User: The target is a DUF2188 domain-containing protein from Hyphomicrobiales, possibly just one domain of it, and the binder is a nanobody.

Target sequence: MGKNQHVVSHGERWAVKAEGDSQPLAVYKTQSEAWEKAKSIARKERTEALLHGRDGVIRARNTYGHDPRRVKG

Starting nanobody: QVQLVESGGGLVQAGGSLRLSCTASGRTSSIFAMAWFRQAPGKERDRVSAIFLGLGLTWYHDSVKGRFTISRDNAKNTVYLQMNSLKPEDTAVYYCAASRGYSLVAEDDVDYWGQGTQVTVSS

Computed backbone of the complex, before any changes:
């Protein structure tokens, strides 16, 4: 259904990419902007958002769809 | 204020080609991304392609990769969508969209819409 969303560096900017897609679907000046967008998409799609540091290490991972206990925020 | 005017829609046989144009006027220096969306009967409006102005980056939905090409003419404030190898599934109203941000992921990200142009692909 929906795809996980990845934030990766893109030169001096930050890209949001759907998992499995080499094309950035959005590009932002700051990591924070890209991260907020990735989380927004993942929340709507009930998937995950993953933040990659410039070194490629995953620095954050927010999950919105794999745990259906929903009233525990 | 920015106004977007589309042209180039029409009726074409499967396998054929069309080129859509979208010309922006008004305060266009504030526009950082332009995109084409489409809405088929009974379906939600989906993003087809986008161009991130100034970065040389483009985006294509998987269903149109290799067949559609988005491009721009900076001098005329015009973005084109060249549509090749058209299929009946491409039948939709195509909307030009523009954003003051670098994100045209969903309708909520769009600051300006065109009126839409009908593309009909017959089998």
């Amino acid at each position: 259904m929906g795809k996980n969303q990845h934030v990766v560096s893109h030169g001096e900017r930050w890209a949001v990419k759907a998992e499995g897609d080499s094309q950035p679907l959005a590009v932002y000046k700051t990591q924070s902007e890209a991260w907020e967008k990735a989380k927004s998409i993942a929340r709507k799609e009930r998937t995950e958002a993953l933040l990659h540091g410039r070194d490629g290490v995953i620095r954050a991972r927010n999950t919105y769809g794999h745990d259906p206990r929903r009233v525990k925020g | 204020q920015v106004q977007l005017v589309e042209s180039g829609g029409g009726l074409v046989q499967a396998g054929g080609s069309l080129r859509l144009s979208c010309t922006a006027s008004g305060r266009t220096s504030s526009i950082f991304a332009m995109a084409w969306f489409r809405q088929a009967p009974g379906k939600e409006r989906d993003r087809v392609s986008a161009i991130f102005l100034g970065l040389g980056l483009t985006w294509y939905h998987d269903s149109v990769k290799g067949r559609f090409t988005i491009s721009r003419d900076n001098a005329k404030n015009t973005v084109y969508l060249q549509m090749n190898s058209l299929k009946p599934e491409d039948t939709a109203v195509y909307y030009c969209a523009a954003s003051r941000g670098y994100s045209l992921v969903a309708e909520d990200d769009v600051d300006y819409w065109g009126q839409g142009t009908q593309v009909t692909v017959s089998s």

What is the site like?

Model: It spans target strands carrying Leu25, Val27 and Tyr28, a helix carrying Lys37, Ile41 and Lys44, and nearby loops. Numbering is sequential along each chain and follows no antibody scheme. However plausible, the structures and binding effects here are all computed, not measured.

User: Each trial is compared with the baseline, the best design so far. Is F52V/L57Y, in the nanobody's CDR2 loop, bad news for binding?

Model: Yes, it is predicted to be bad news. Position 52 loses an aromatic ring while position 57 gains one. Neither the starting design nor this variant has a reliable placement on the target, so contacts cannot explain the decline.

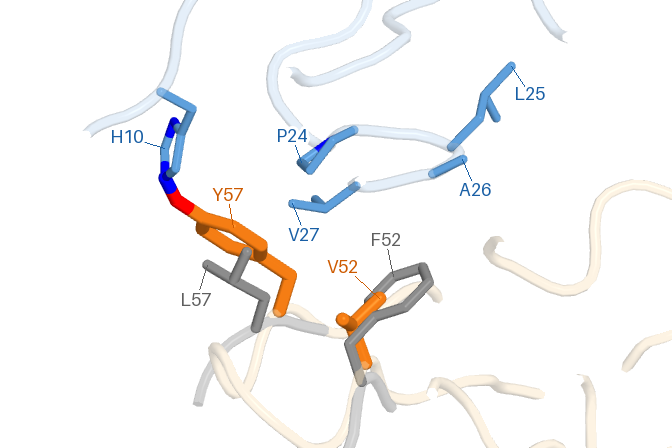
F52V/L57Y near target His10, Pro24, Leu25 and Val27, with old side chains gray, new ones orange and target residues blue. Here and below, any dashes link polar atoms that lie close in one sampled model; the discussion ignores those that don't recur across predictions.

User: What's the binding outcome of Y102L/V105G, in CDR3?

Model: A predicted reduction. Leucine lacks the ring and hydroxyl of binder Tyr102, and glycine removes the side chain of Val105. Less surface for packing may be the cause, but the binding geometry is uncertain.

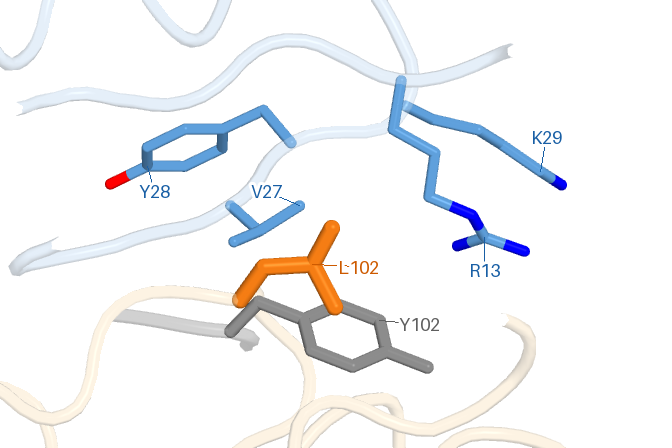
Y102L near target Arg13, Val27, Tyr28 and Lys29.

User: Could Y102R/S103T give the binder a tighter hold on the target?

Model: No, a looser hold is expected. CDR3 trades an aromatic residue for a flexible, positive one and gains a methyl group next door. With no trustworthy model of the complex, neither change can be tied to a contact.

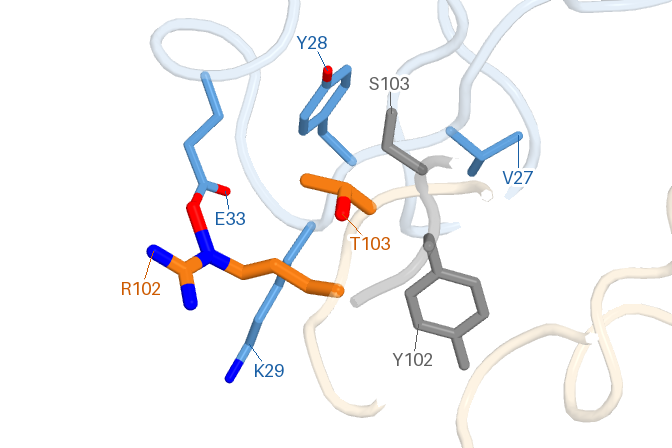
Y102R/S103T near target Val27, Tyr28, Lys29 and Glu33, with the old binder laid onto the new pose.

User: Is the interaction likely to be reinforced by L57H/V105F?

Model: No, the prediction is that it is undermined. A more polar ring replaces Leu57 in CDR2, and a bulky one replaces Val105 in CDR3. Where either would meet the target is unresolved.

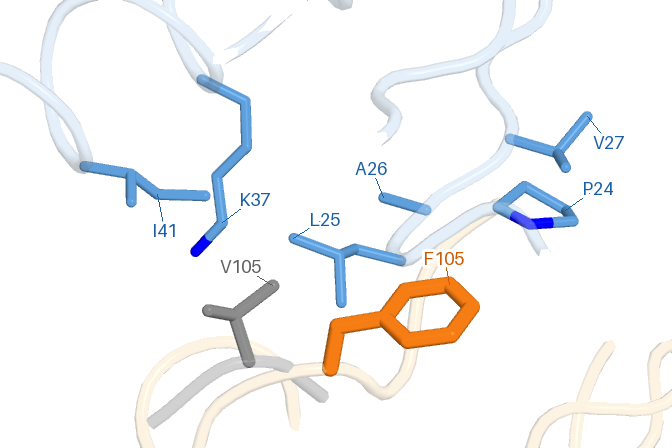
V105F near target Leu25, Val27, Lys37 and Ile41.

User: Is Y102R/S103D bad news for binding?

Model: Yes, bad news in the prediction. This puts opposite charges side by side in CDR3, and the nanobody still finds no convincing position. Both variants with Arg102 fare worse, though neither tests it alone.

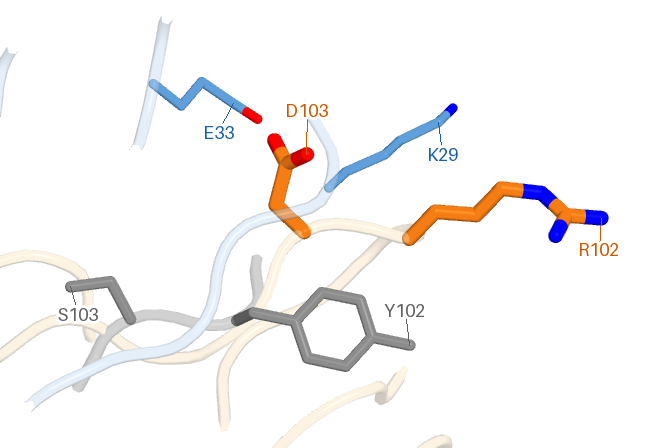
Y102R/S103D near target Lys29 and Glu33, with the old binder laid onto the new pose.

User: What does F52N/Y102E do to binding?

Model: The computed outcome is a reduction. Aromatic residues in CDR2 and CDR3 give way to an amide and an acid. Polar groups cost more to bury, which could matter, but there is no dependable pose to check that against.

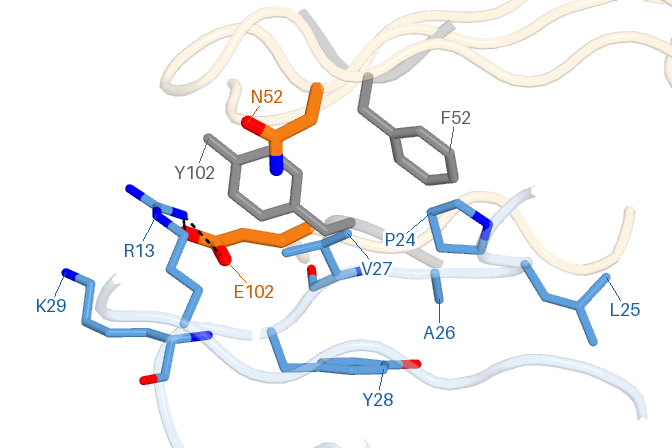
F52N/Y102E near target Arg13, Leu25, Val27 and Tyr28.

User: Could F52N/D108H tighten the hold?

Model: No, the modelled hold is looser. CDR2 again loses its Phe52 ring, and CDR3 loses a negative charge. The placement is too doubtful to supply a reason, and the starting design remains the baseline.

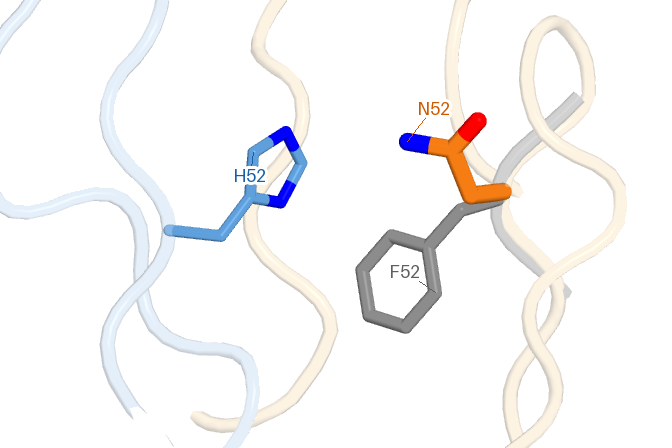
F52N near target His52, with the old binder laid onto the new pose.

User: Is R100P/A106D, in CDR3, likely to reinforce the interaction?

Model: Yes, it is predicted to be reinforced, and the nanobody now has a well-defined pose. Binder Asp106 forms salt bridges with target Lys37 and Lys44, which alanine could not do. An acid plausibly suits this positive face of the helix.

Binder Pro100 makes no lasting contact with the target, although proline restricts the backbone and might steady the loop. The substitutions arrive together, so neither gets sole credit. Both enter the baseline.

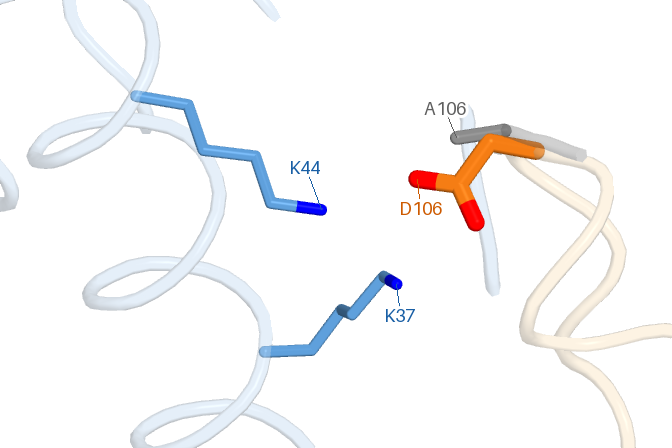
A106D with target Lys37 and Lys44.

User: Is W59N/Y102L bad news for this new baseline?

Model: Yes, predicted binding suffers. In the baseline, Trp59 of CDR2 rests against target Gln23 and Leu25. Tyr102 of CDR3 lies against target Val27, and their backbones share a hydrogen bond. With the substitutions, the pose becomes uncertain. Leucine could still make a backbone bond, so lost aromatic packing at one or both positions is the likelier cause.

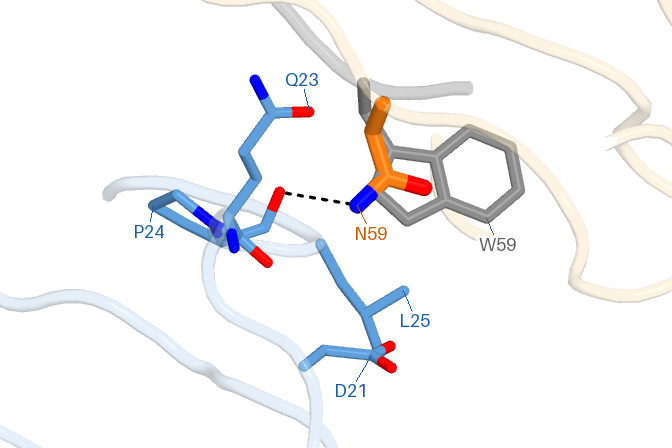
W59N near target Asp21, Gln23, Pro24 and Leu25.

User: What's the binding outcome of L57R/S103T?

Model: A large predicted reduction. Binder Leu57 had been touching target His10, while binder Ser103 sat against target Tyr28 and hydrogen-bonded to it. The variant can no longer be placed reliably. Arginine may be too long or too charged for its spot, or threonine's extra methyl may crowd Tyr28, but the trial cannot separate these.

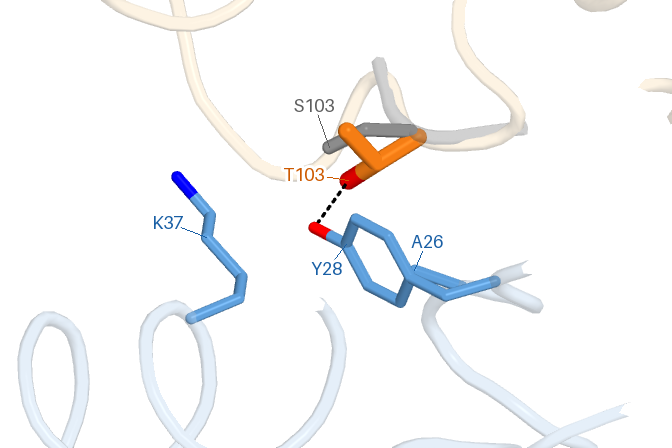
S103T near target Ala26, Tyr28 and Lys37.

User: Could S30D/F32A, in CDR1, give a tighter hold?

Model: Yes, a tighter hold is predicted, and both substitutions join the baseline. Neither position touches the target consistently, before or after, so contacts do not explain the gain. An added negative charge might suit the lysine-bearing site from a distance, or removing the ring might let neighbouring loops settle, but both ideas are conjecture.

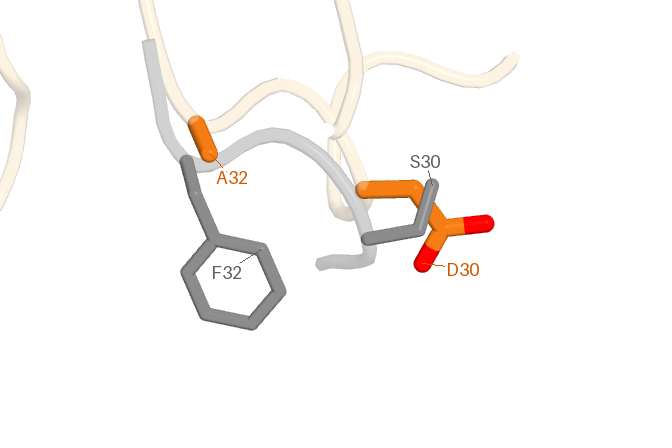
S30D/F32A, with no target residue close enough to be drawn.

User: Is the interaction likely to be reinforced by S103F?

Model: No, it is expected to be undermined. Binder Phe103 still leans on target Tyr28 but cannot make serine's hydrogen bond to it. Nearby, binder Val105 loses contact with target Ile41. This suggests that a small hydrogen-bonding side chain is worth more here than extra hydrophobic surface.

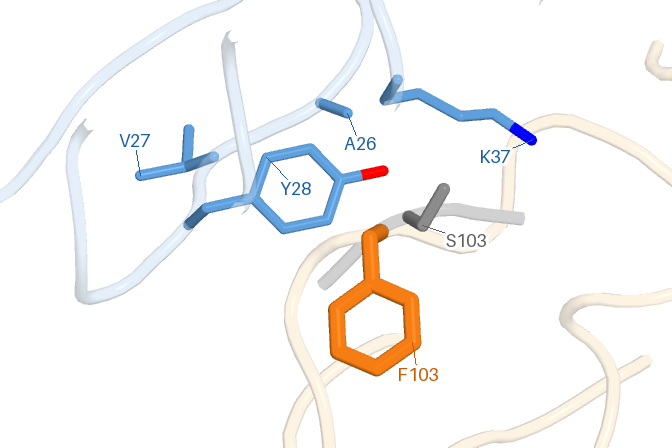
S103F with target Ala26, Val27, Tyr28 and Lys37.

User: Is V105L bad news for binding?

Model: Yes, very bad news by the prediction. Like valine, leucine at this CDR3 position touches target Leu25, Lys37 and Ile41, where strand meets helix. However, neighbouring binder Asp106 loses its salt bridge to target Lys44. The longer side chain may fit poorly and displace the loop, so keeping the same partners need not mean keeping the same fit.

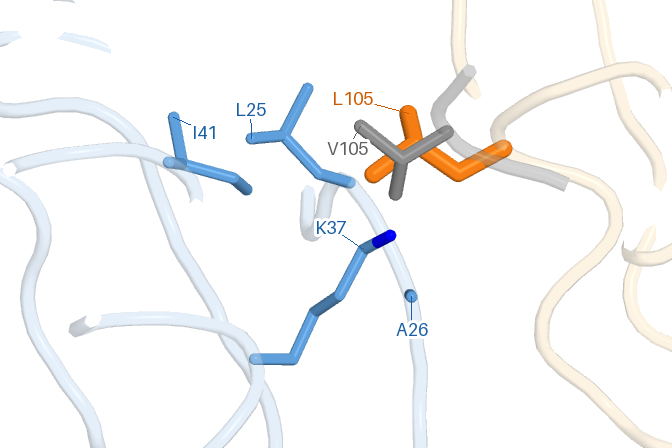
V105L with target Leu25, Ala26, Lys37 and Ile41.

User: What's the outcome of A32L?

Model: No meaningful shift in predicted binding. Neither side chain at this CDR1 position engages the target steadily, and the baseline keeps Ala32. The contact between binder Val105 and target Ile41 disappears here too, at no clear cost, so its loss alone probably does not explain the S103F result.

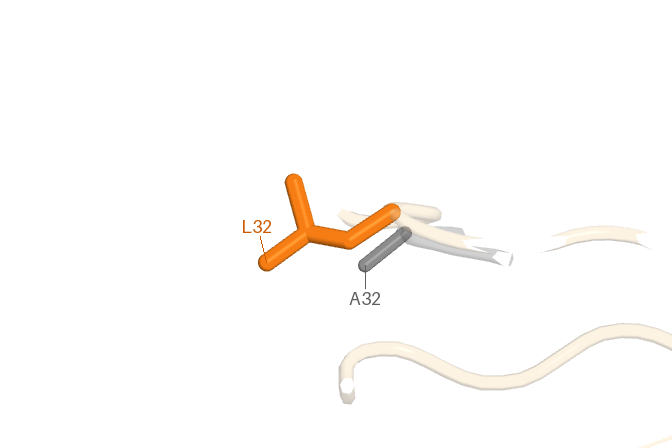
A32L, with no target residue close enough to be drawn.

User: Could S99G, in CDR3, give the binder a tighter hold?

Model: Yes, the computed hold is far tighter, and Gly99 enters the baseline. Neither serine nor glycine has a stable contact with the target. The differences appear in CDR2, where Phe52 now meets target Leu25 and Leu57 leaves target His10. Glycine allows backbone angles that other residues disfavor, so it may let the loops seat better, though that is an inference.

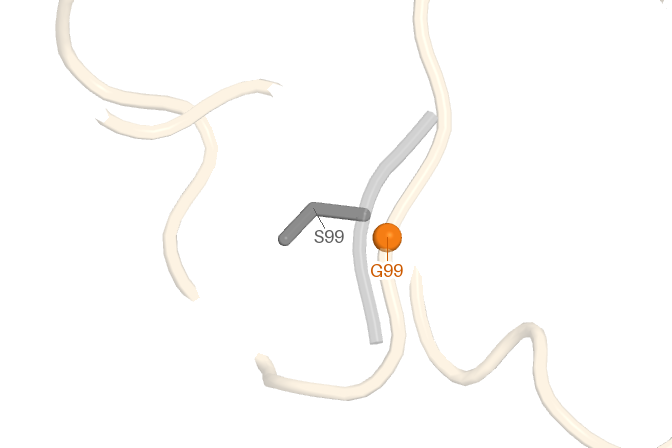
S99G, with no target residue close enough to be drawn.

User: Is D109Q likely to reinforce the interaction?

Model: No, it is predicted to be severely undermined. Asp109 in CDR3 forms a salt bridge with target Lys37, and with glutamine there the nanobody has no reliable pose. Glutamine can hydrogen-bond but is neutral and longer, which suggests that the charge pairing matters even with binder Asp106 beside the same lysine. The baseline keeps Asp109.

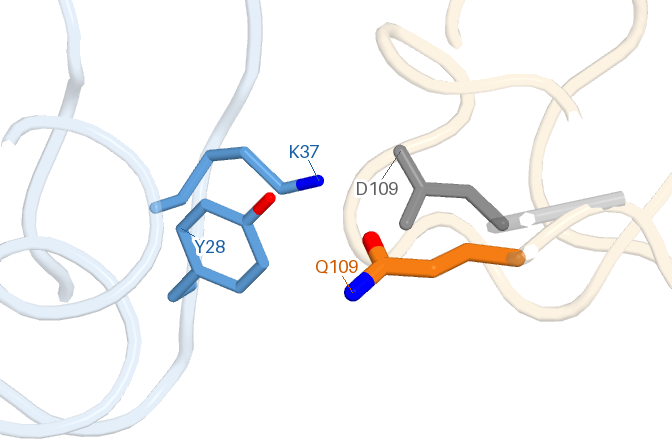
D109Q near target Tyr28 and Lys37, with the variant laid onto the earlier design's pose.

User: Which design comes out best overall?

Model: The one carrying S30D/F32A/S99G/R100P/A106D. Its predicted binding is far better than that of the start, and its interface is modelled with confidence. Of its new residues, only Asp106 makes steady contact with the target.

Final nanobody: QVQLVESGGGLVQAGGSLRLSCTASGRTSDIAAMAWFRQAPGKERDRVSAIFLGLGLTWYHDSVKGRFTISRDNAKNTVYLQMNSLKPEDTAVYYCAAGPGYSLVDEDDVDYWGQGTQVTVSS

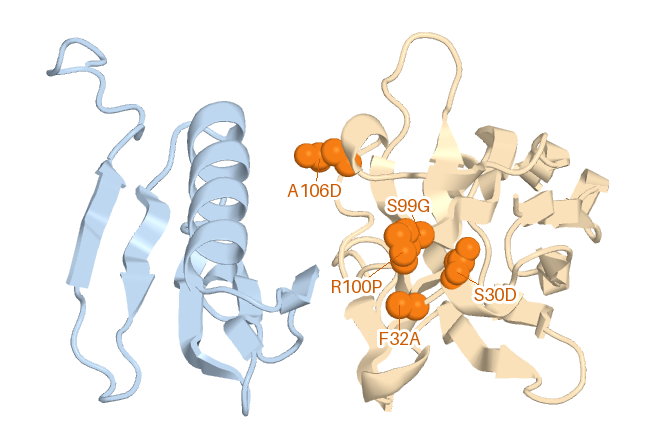
The whole final complex, with the target pale blue, the binder pale orange and the side chains that differ from the start as orange spheres.

User: What does this target want from a binder?

Model: The predictions favor acids facing the target's helix. In the final model, binder Asp106 and Asp109 pair with target Lys37, while target Lys44 pairs with the nanobody's framework Glu44. Asp109 has the most direct support, since it is tested alone.

Along the strands, they favor aromatic and hydrophobic side chains. Binder Phe52 and Trp59 cover target Leu25, binder Leu57 meets target Pro24, and binder Leu55 and Tyr102 meet target Val27. Tyr102 also bonds to that valine's backbone and touches target Arg13. These preferences are less certain, because they rest on the modelled pose and on paired substitutions.

The framework adds polar contacts. Its Arg47 hydrogen-bonds to the backbone of target Leu25, and the backbone of its Tyr60 to target Gln23. Binder Asp62 and Lys65 pair with target Lys3 and Asp21 respectively, though Asp62 also lies near the like charge of Asp21. No trial tests these.

In CDR3, the predictions favor a small hydroxyl side chain at 103 against target Tyr28, a compact valine at 105 between strand and helix, and glycine at 99, which seems to act indirectly. They argue against enlarging 103 or 105, neutralizing 109, or stripping the aromatic rings from 52, 59 and 102.